# Nanobody designs against the HigA antidote protein

The target is a HigA family addiction module antidote protein from Acetobacteraceae, possibly a single domain of it. The binder is a 124-residue nanobody.

Target sequence: MTKPRIRTHPGEVLLEEFMRPLALSANALARDLAVPPNRITAIINPVAPRSITPDTALRLSRYFGTTPEFWMNLQAAHDLSKAQAESAERIAAEVQPRAA

Starting nanobody: QVQLVESGGGLVQPGGSLRLSCAASGFTVSTSTMGWFRQDPGKEREFVAALKAPSGSTAYADSVKGRFTISRDNAKNTLYLQMNNPKPEDTAVYYCARIVPRLTSIYGGLYFYWGQGTQVTVSS

The site combines helical target residues, including V13, E17, F18, Y63, F70 and L74, with loop residues such as P21 to A23, G65 and T66. The starting nanobody meets it mainly through CDR3, with K52 of CDR2 on target Y63 and framework F47 on target L22 and A23. Numbering is sequential along each chain and follows no antibody scheme.

No binder here has been made or tested, and all structures and outcomes are computed. Each design modifies the reference, meaning the best nanobody so far.

## 1. A53G, S105Y and I106Y

A53 in CDR2 and S105 in CDR3 make no steady contact, while I106 grazes target L74. The variant is predicted to perform better than the starting nanobody and becomes the reference.

Y106 rests against target R7 and A77, whereas G53 and Y105 make no steady contact. The ring's longer reach plausibly helps, although no change is isolated.

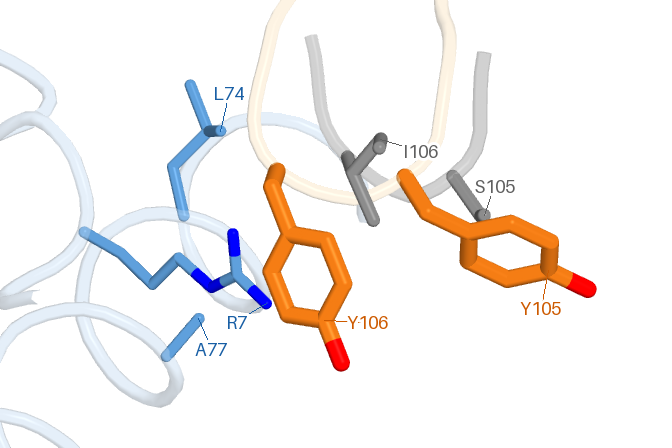
I106Y and S105Y with target R7, L74 and A77, showing old side chains in gray, new ones in orange and target residues in blue. These views use one predicted model apiece and draw its polar contacts as dashes; some don't hold up in repeat predictions, and the text doesn't count them.

## 2. T104S and G109S

In CDR3, T104 brushes target F70, and G109 brushes target E17 and F18. Predicted affinity improves, and both changes are carried forward.

S104 still only skims F70, but S109 sits against E17. A small polar side chain may suit this acidic neighbor, though either change could be responsible.

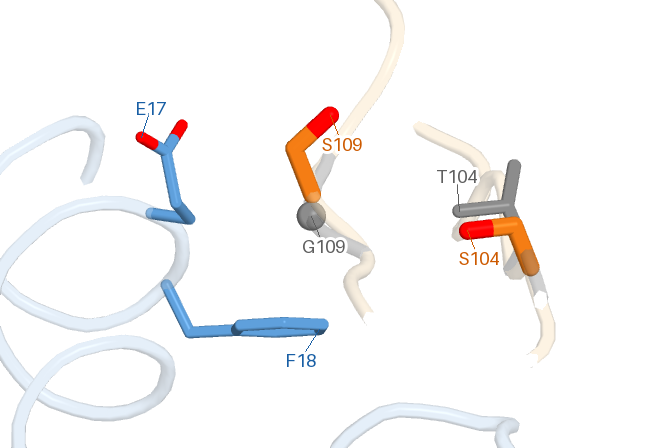
G109S and T104S with target E17 and F18.

## 3. I99T, L110K and F112L

Within CDR3, I99 grazes target L22 and F112 lies against target P21. L110 covers target F18 and L22 and forms a backbone-to-backbone hydrogen bond with target E17. The model suggests far lower affinity, so the reference stays.

No reliable binding arrangement emerges. Placing a charged lysine on a nonpolar patch is a likely cost, and the other changes also remove hydrophobic surface.

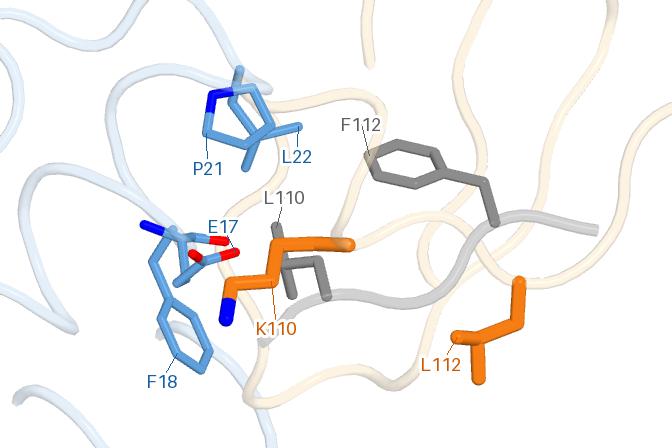
L110K and F112L, overlaid on the earlier design's pose, with target E17, F18, P21 and L22.

## 4. I99V, Y106F and Y107V

I99 skims target L22, and Y106 meets target R7 and A77. Y107, also in CDR3, lies against target T8, V13 and E17 and hydrogen-bonds to E17. This set falls far behind the reference in the predictions and is dropped.

The model cannot place the nanobody with confidence. Valine at 107 lacks both the ring and the hydroxyl, making it the likeliest of the three causes.

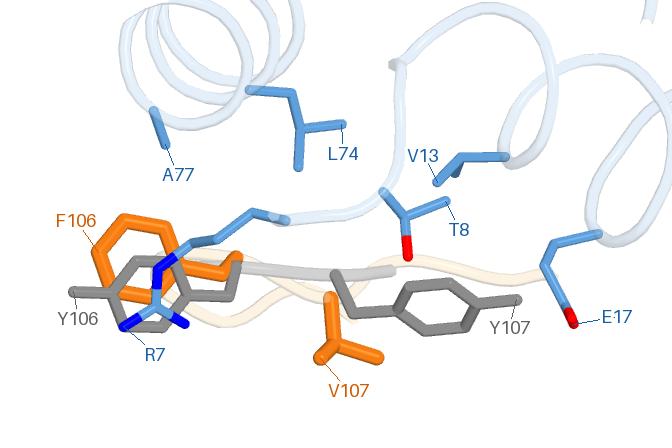
Y107V and Y106F with target R7, T8, V13, E17, L74 and A77.

## 5. Y105R and Y107F

Y105 lightly touches target L74, while Y107 contacts target T8, V13 and E17. According to the model, the pair greatly decreases binding, and neither change is kept.

The binding arrangement is uncertain. Phenylalanine keeps the ring but has no hydroxyl to offer E17, which may matter, although the new charge at 105 could also contribute.

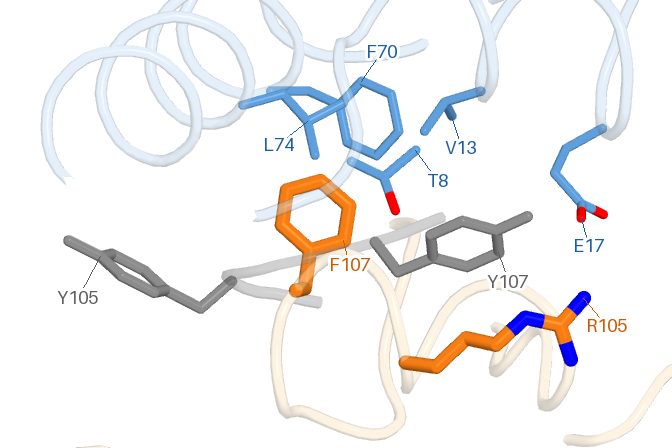
Y107F and Y105R with target T8, V13, E17, F70 and L74.

## 6. L103M and G108W

In CDR3, L103 rests on target T66 and F70, and G108 lies just within reach of target V13, E17, F18 and F70. The variant is predicted to perform far worse than the reference and is discarded.

No dependable complex is obtained. Glycine's close surroundings suggest little room for tryptophan, and flexible methionine may fit less well than leucine.

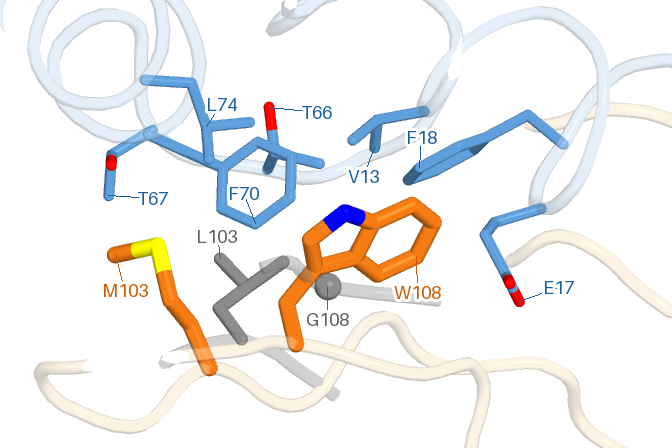
G108W and L103M with target V13, E17, F18, T66, T67, F70 and L74.

## 7. Y106R and S109G

Y106 contacts target R7 and A77, and S109 contacts target E17. Computed affinity is greatly reduced, leaving the reference in place.

The nanobody's position is unresolved. Earlier designs dock with glycine at 109, so suspicion falls mainly on R106, whose positive charge may repel target R7.

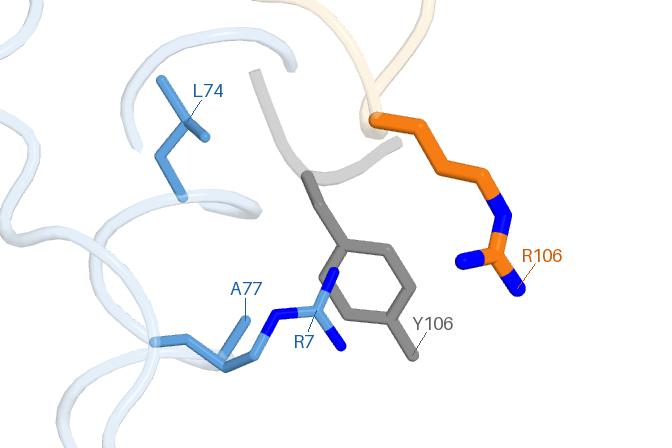
Y106R with target R7, L74 and A77.

## 8. Y107R

Y107 spans target T8, V13 and E17, with a hydrogen bond to E17. The model suggests that this single change leaves affinity far lower, and it is not retained.

R107 loses those contacts and merely brushes target F70 and L74. Although arginine could in principle pair with E17, this spot appears to need tyrosine's flat ring and hydroxyl more than an opposite charge.

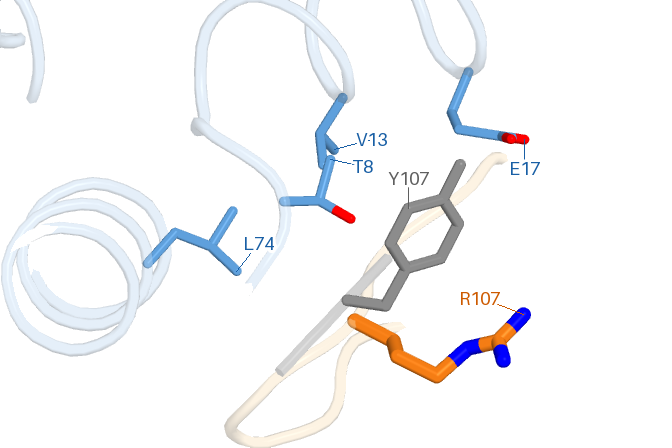
Y107R with target T8, V13, E17 and L74.

## 9. S109V

S109 sits against target E17. The valine variant ranks far below the reference in the predictions and is set aside.

The model finds no trustworthy placement. Valine branches next to the backbone, which may disturb the loop's shape beside E17, but the contacts do not establish the cause.

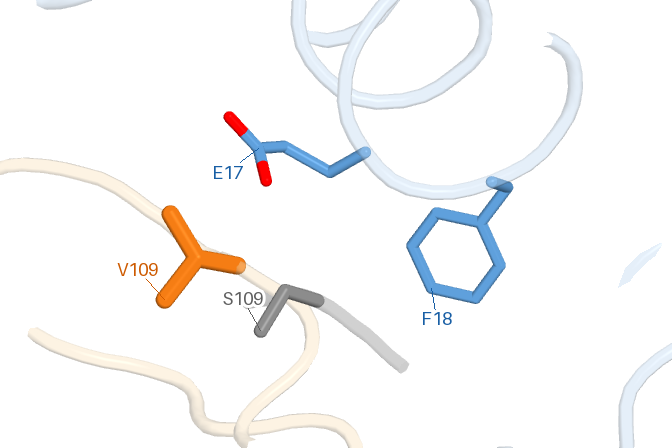
S109V with target E17 and F18.

## 10. K52I

K52 in CDR2 both leans on target Y63 and hydrogen-bonds to it. According to the model, isoleucine increases binding, and this design becomes the reference.

I52 stays against Y63 without the hydrogen bond. A nonpolar side chain probably suits the aromatic ring and avoids the cost of partly burying lysine's charge.

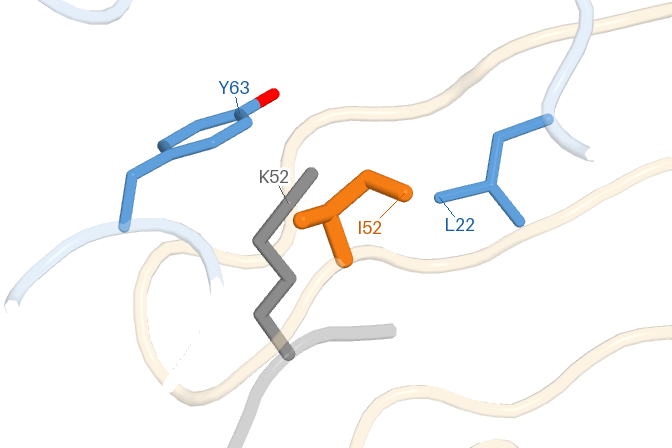
K52I with target L22 and Y63.

## 11. L103Y, Y107R and G108M

L103 contacts target T66 and F70, Y107 contacts target T8, V13 and E17, and G108 skims target V13, E17, F18 and F70. The variant is expected to perform far worse than the reference and is dropped.

No clear binding mode is found. Y107R is damaging alone in design 8, so the separate effects of the larger residues at 103 and 108 remain unknown.

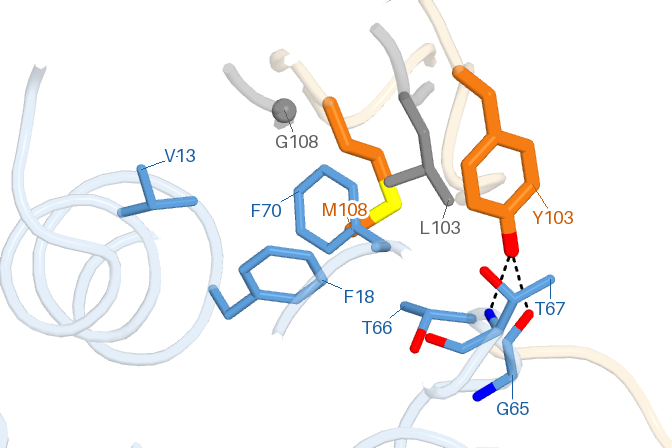
L103Y and G108M with target V13, F18, G65, T66, T67 and F70.

## 12. Y105D and G108N

Y105 grazes target N73 and L74, and G108 grazes target V13, E17, F18 and F70. Predicted affinity falls sharply, and the reference stands.

The docking is unreliable. Even asparagine may crowd position 108 or disfavor a backbone shape that glycine allows, though Y105D could share the blame.

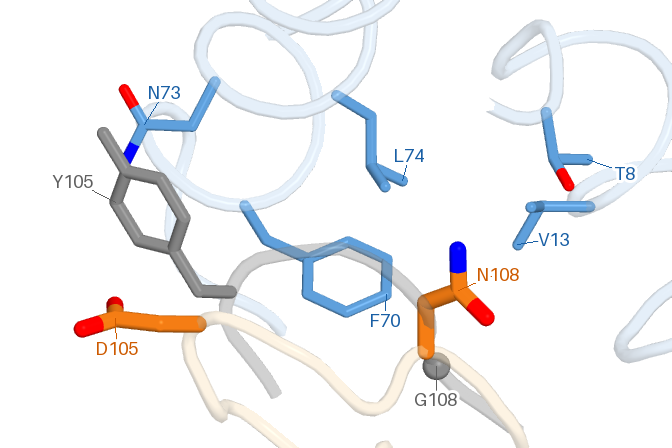
G108N and Y105D with target T8, V13, F70, N73 and L74.

## 13. P101E and L103W

In CDR3, P101 rests on target T66, and L103 on target T66 and F70. The model suggests that the pair leaves affinity much lower, so neither is adopted.

The nanobody has no well-defined placement. Glutamate brings a charge to an uncharged surface, and tryptophan may overfill leucine's space.

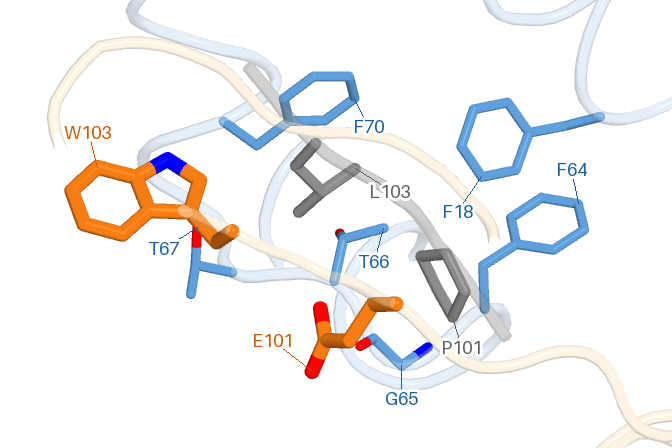
L103W and P101E, overlaid on the earlier design's pose, with target F18, F64, G65, T66, T67 and F70.

## 14. L103I, Y106R and L110I

L103 meets target T66 and F70, Y106 meets target R7 and A77, and L110 meets target F18 and L22. This set is predicted to trail the reference by a wide margin and is discarded.

No convincing complex results. As in design 7, R106 may repel target R7, while the two isoleucines preserve hydrophobicity but alter shape.

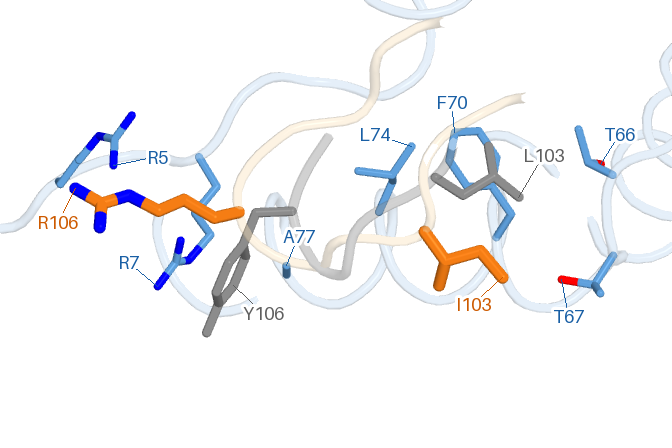
L103I and Y106R with target R5, R7, T66, T67, F70, L74 and A77.

## 15. S104T, Y106T and S109G

S104 brushes target F70, Y106 contacts target R7 and A77, and S109 contacts target E17. According to the model, binding decreases greatly, and the reference is retained.

T104 has no steady contact, T106 only grazes target L74, and G109 only grazes target E17 and F18. Binder I99 settles onto target L22. Reversing design 2 while giving up the ring's reach to R7 and A77 probably explains the loss.

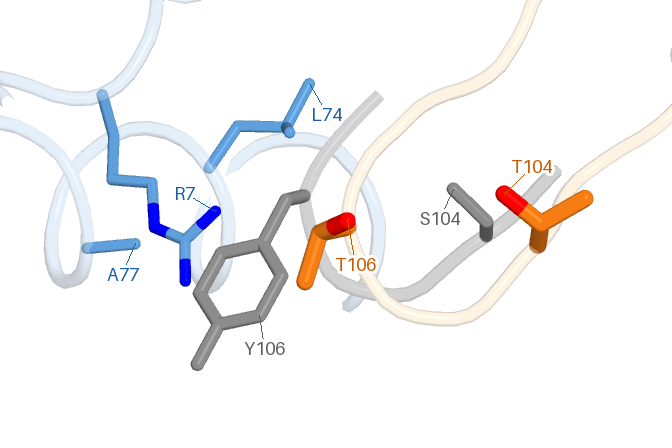
Y106T and S104T with target R7, L74 and A77.

## 16. P101L and S109F

P101 rests on target T66, and S109 on target E17. The variant is predicted to perform worse than the reference and is not kept.

L101 reaches target F18, G65 and T66, and F109 stays against E17. Binder I52 gains target F64, and binder Y105 gains target A77. These added contacts do not explain the decline, which may reflect the loss of proline's rigidity or serine's polarity. The fit of F109 also argues against size alone as the problem with S109V.

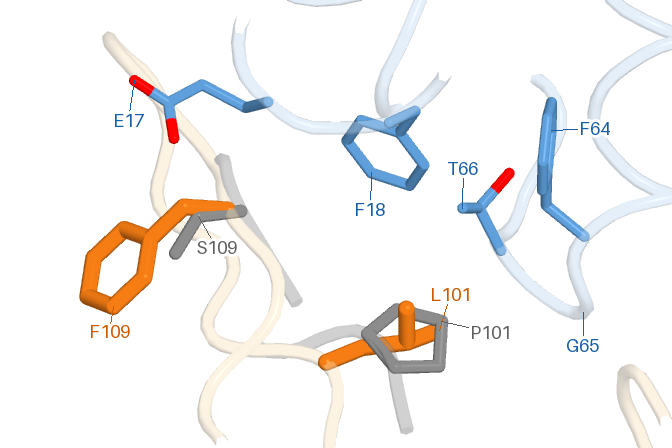
P101L and S109F with target E17, F18, F64, G65 and T66.

## Final design and what the target favors

Design 10 is the best overall, carrying K52I, A53G, T104S, S105Y, I106Y and G109S. It is predicted to bind far better than the starting nanobody, with a confidently modelled interface.

Final sequence: QVQLVESGGGLVQPGGSLRLSCAASGFTVSTSTMGWFRQDPGKEREFVAALIGPSGSTAYADSVKGRFTISRDNAKNTLYLQMNNPKPEDTAVYYCARIVPRLSYYYGSLYFYWGQGTQVTVSS

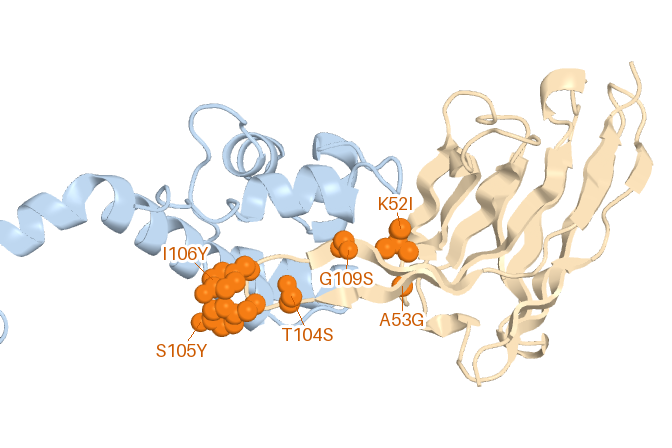
The final complex, with the target in pale blue, the binder in pale orange and side chains that differ from the start as orange spheres.

The predictions favor a CDR3 with tyrosine at 107, covering target T8, V13 and E17 and hydrogen-bonding to E17. They also favor tyrosine at 106 against target R7 and A77, glycine at 108, and a small polar serine at 109 beside E17.

The other main contacts come from nonpolar binder residues: P101 on target T66, L103 on T66 and F70, L110 on F18 and L22, I52 on Y63, and the unvaried F47 on L22 and A23. Position 52 is predicted to do better with isoleucine than with a hydrogen-bonding lysine.

The clearest choices to avoid are arginine at 107 and valine at 109, each predicted to be strongly harmful alone. Positive charge at 106 or 110, any side chain tried at 108, and replacements for L103 also accompany large predicted losses, but only in combination with other changes, so those cautions are less certain.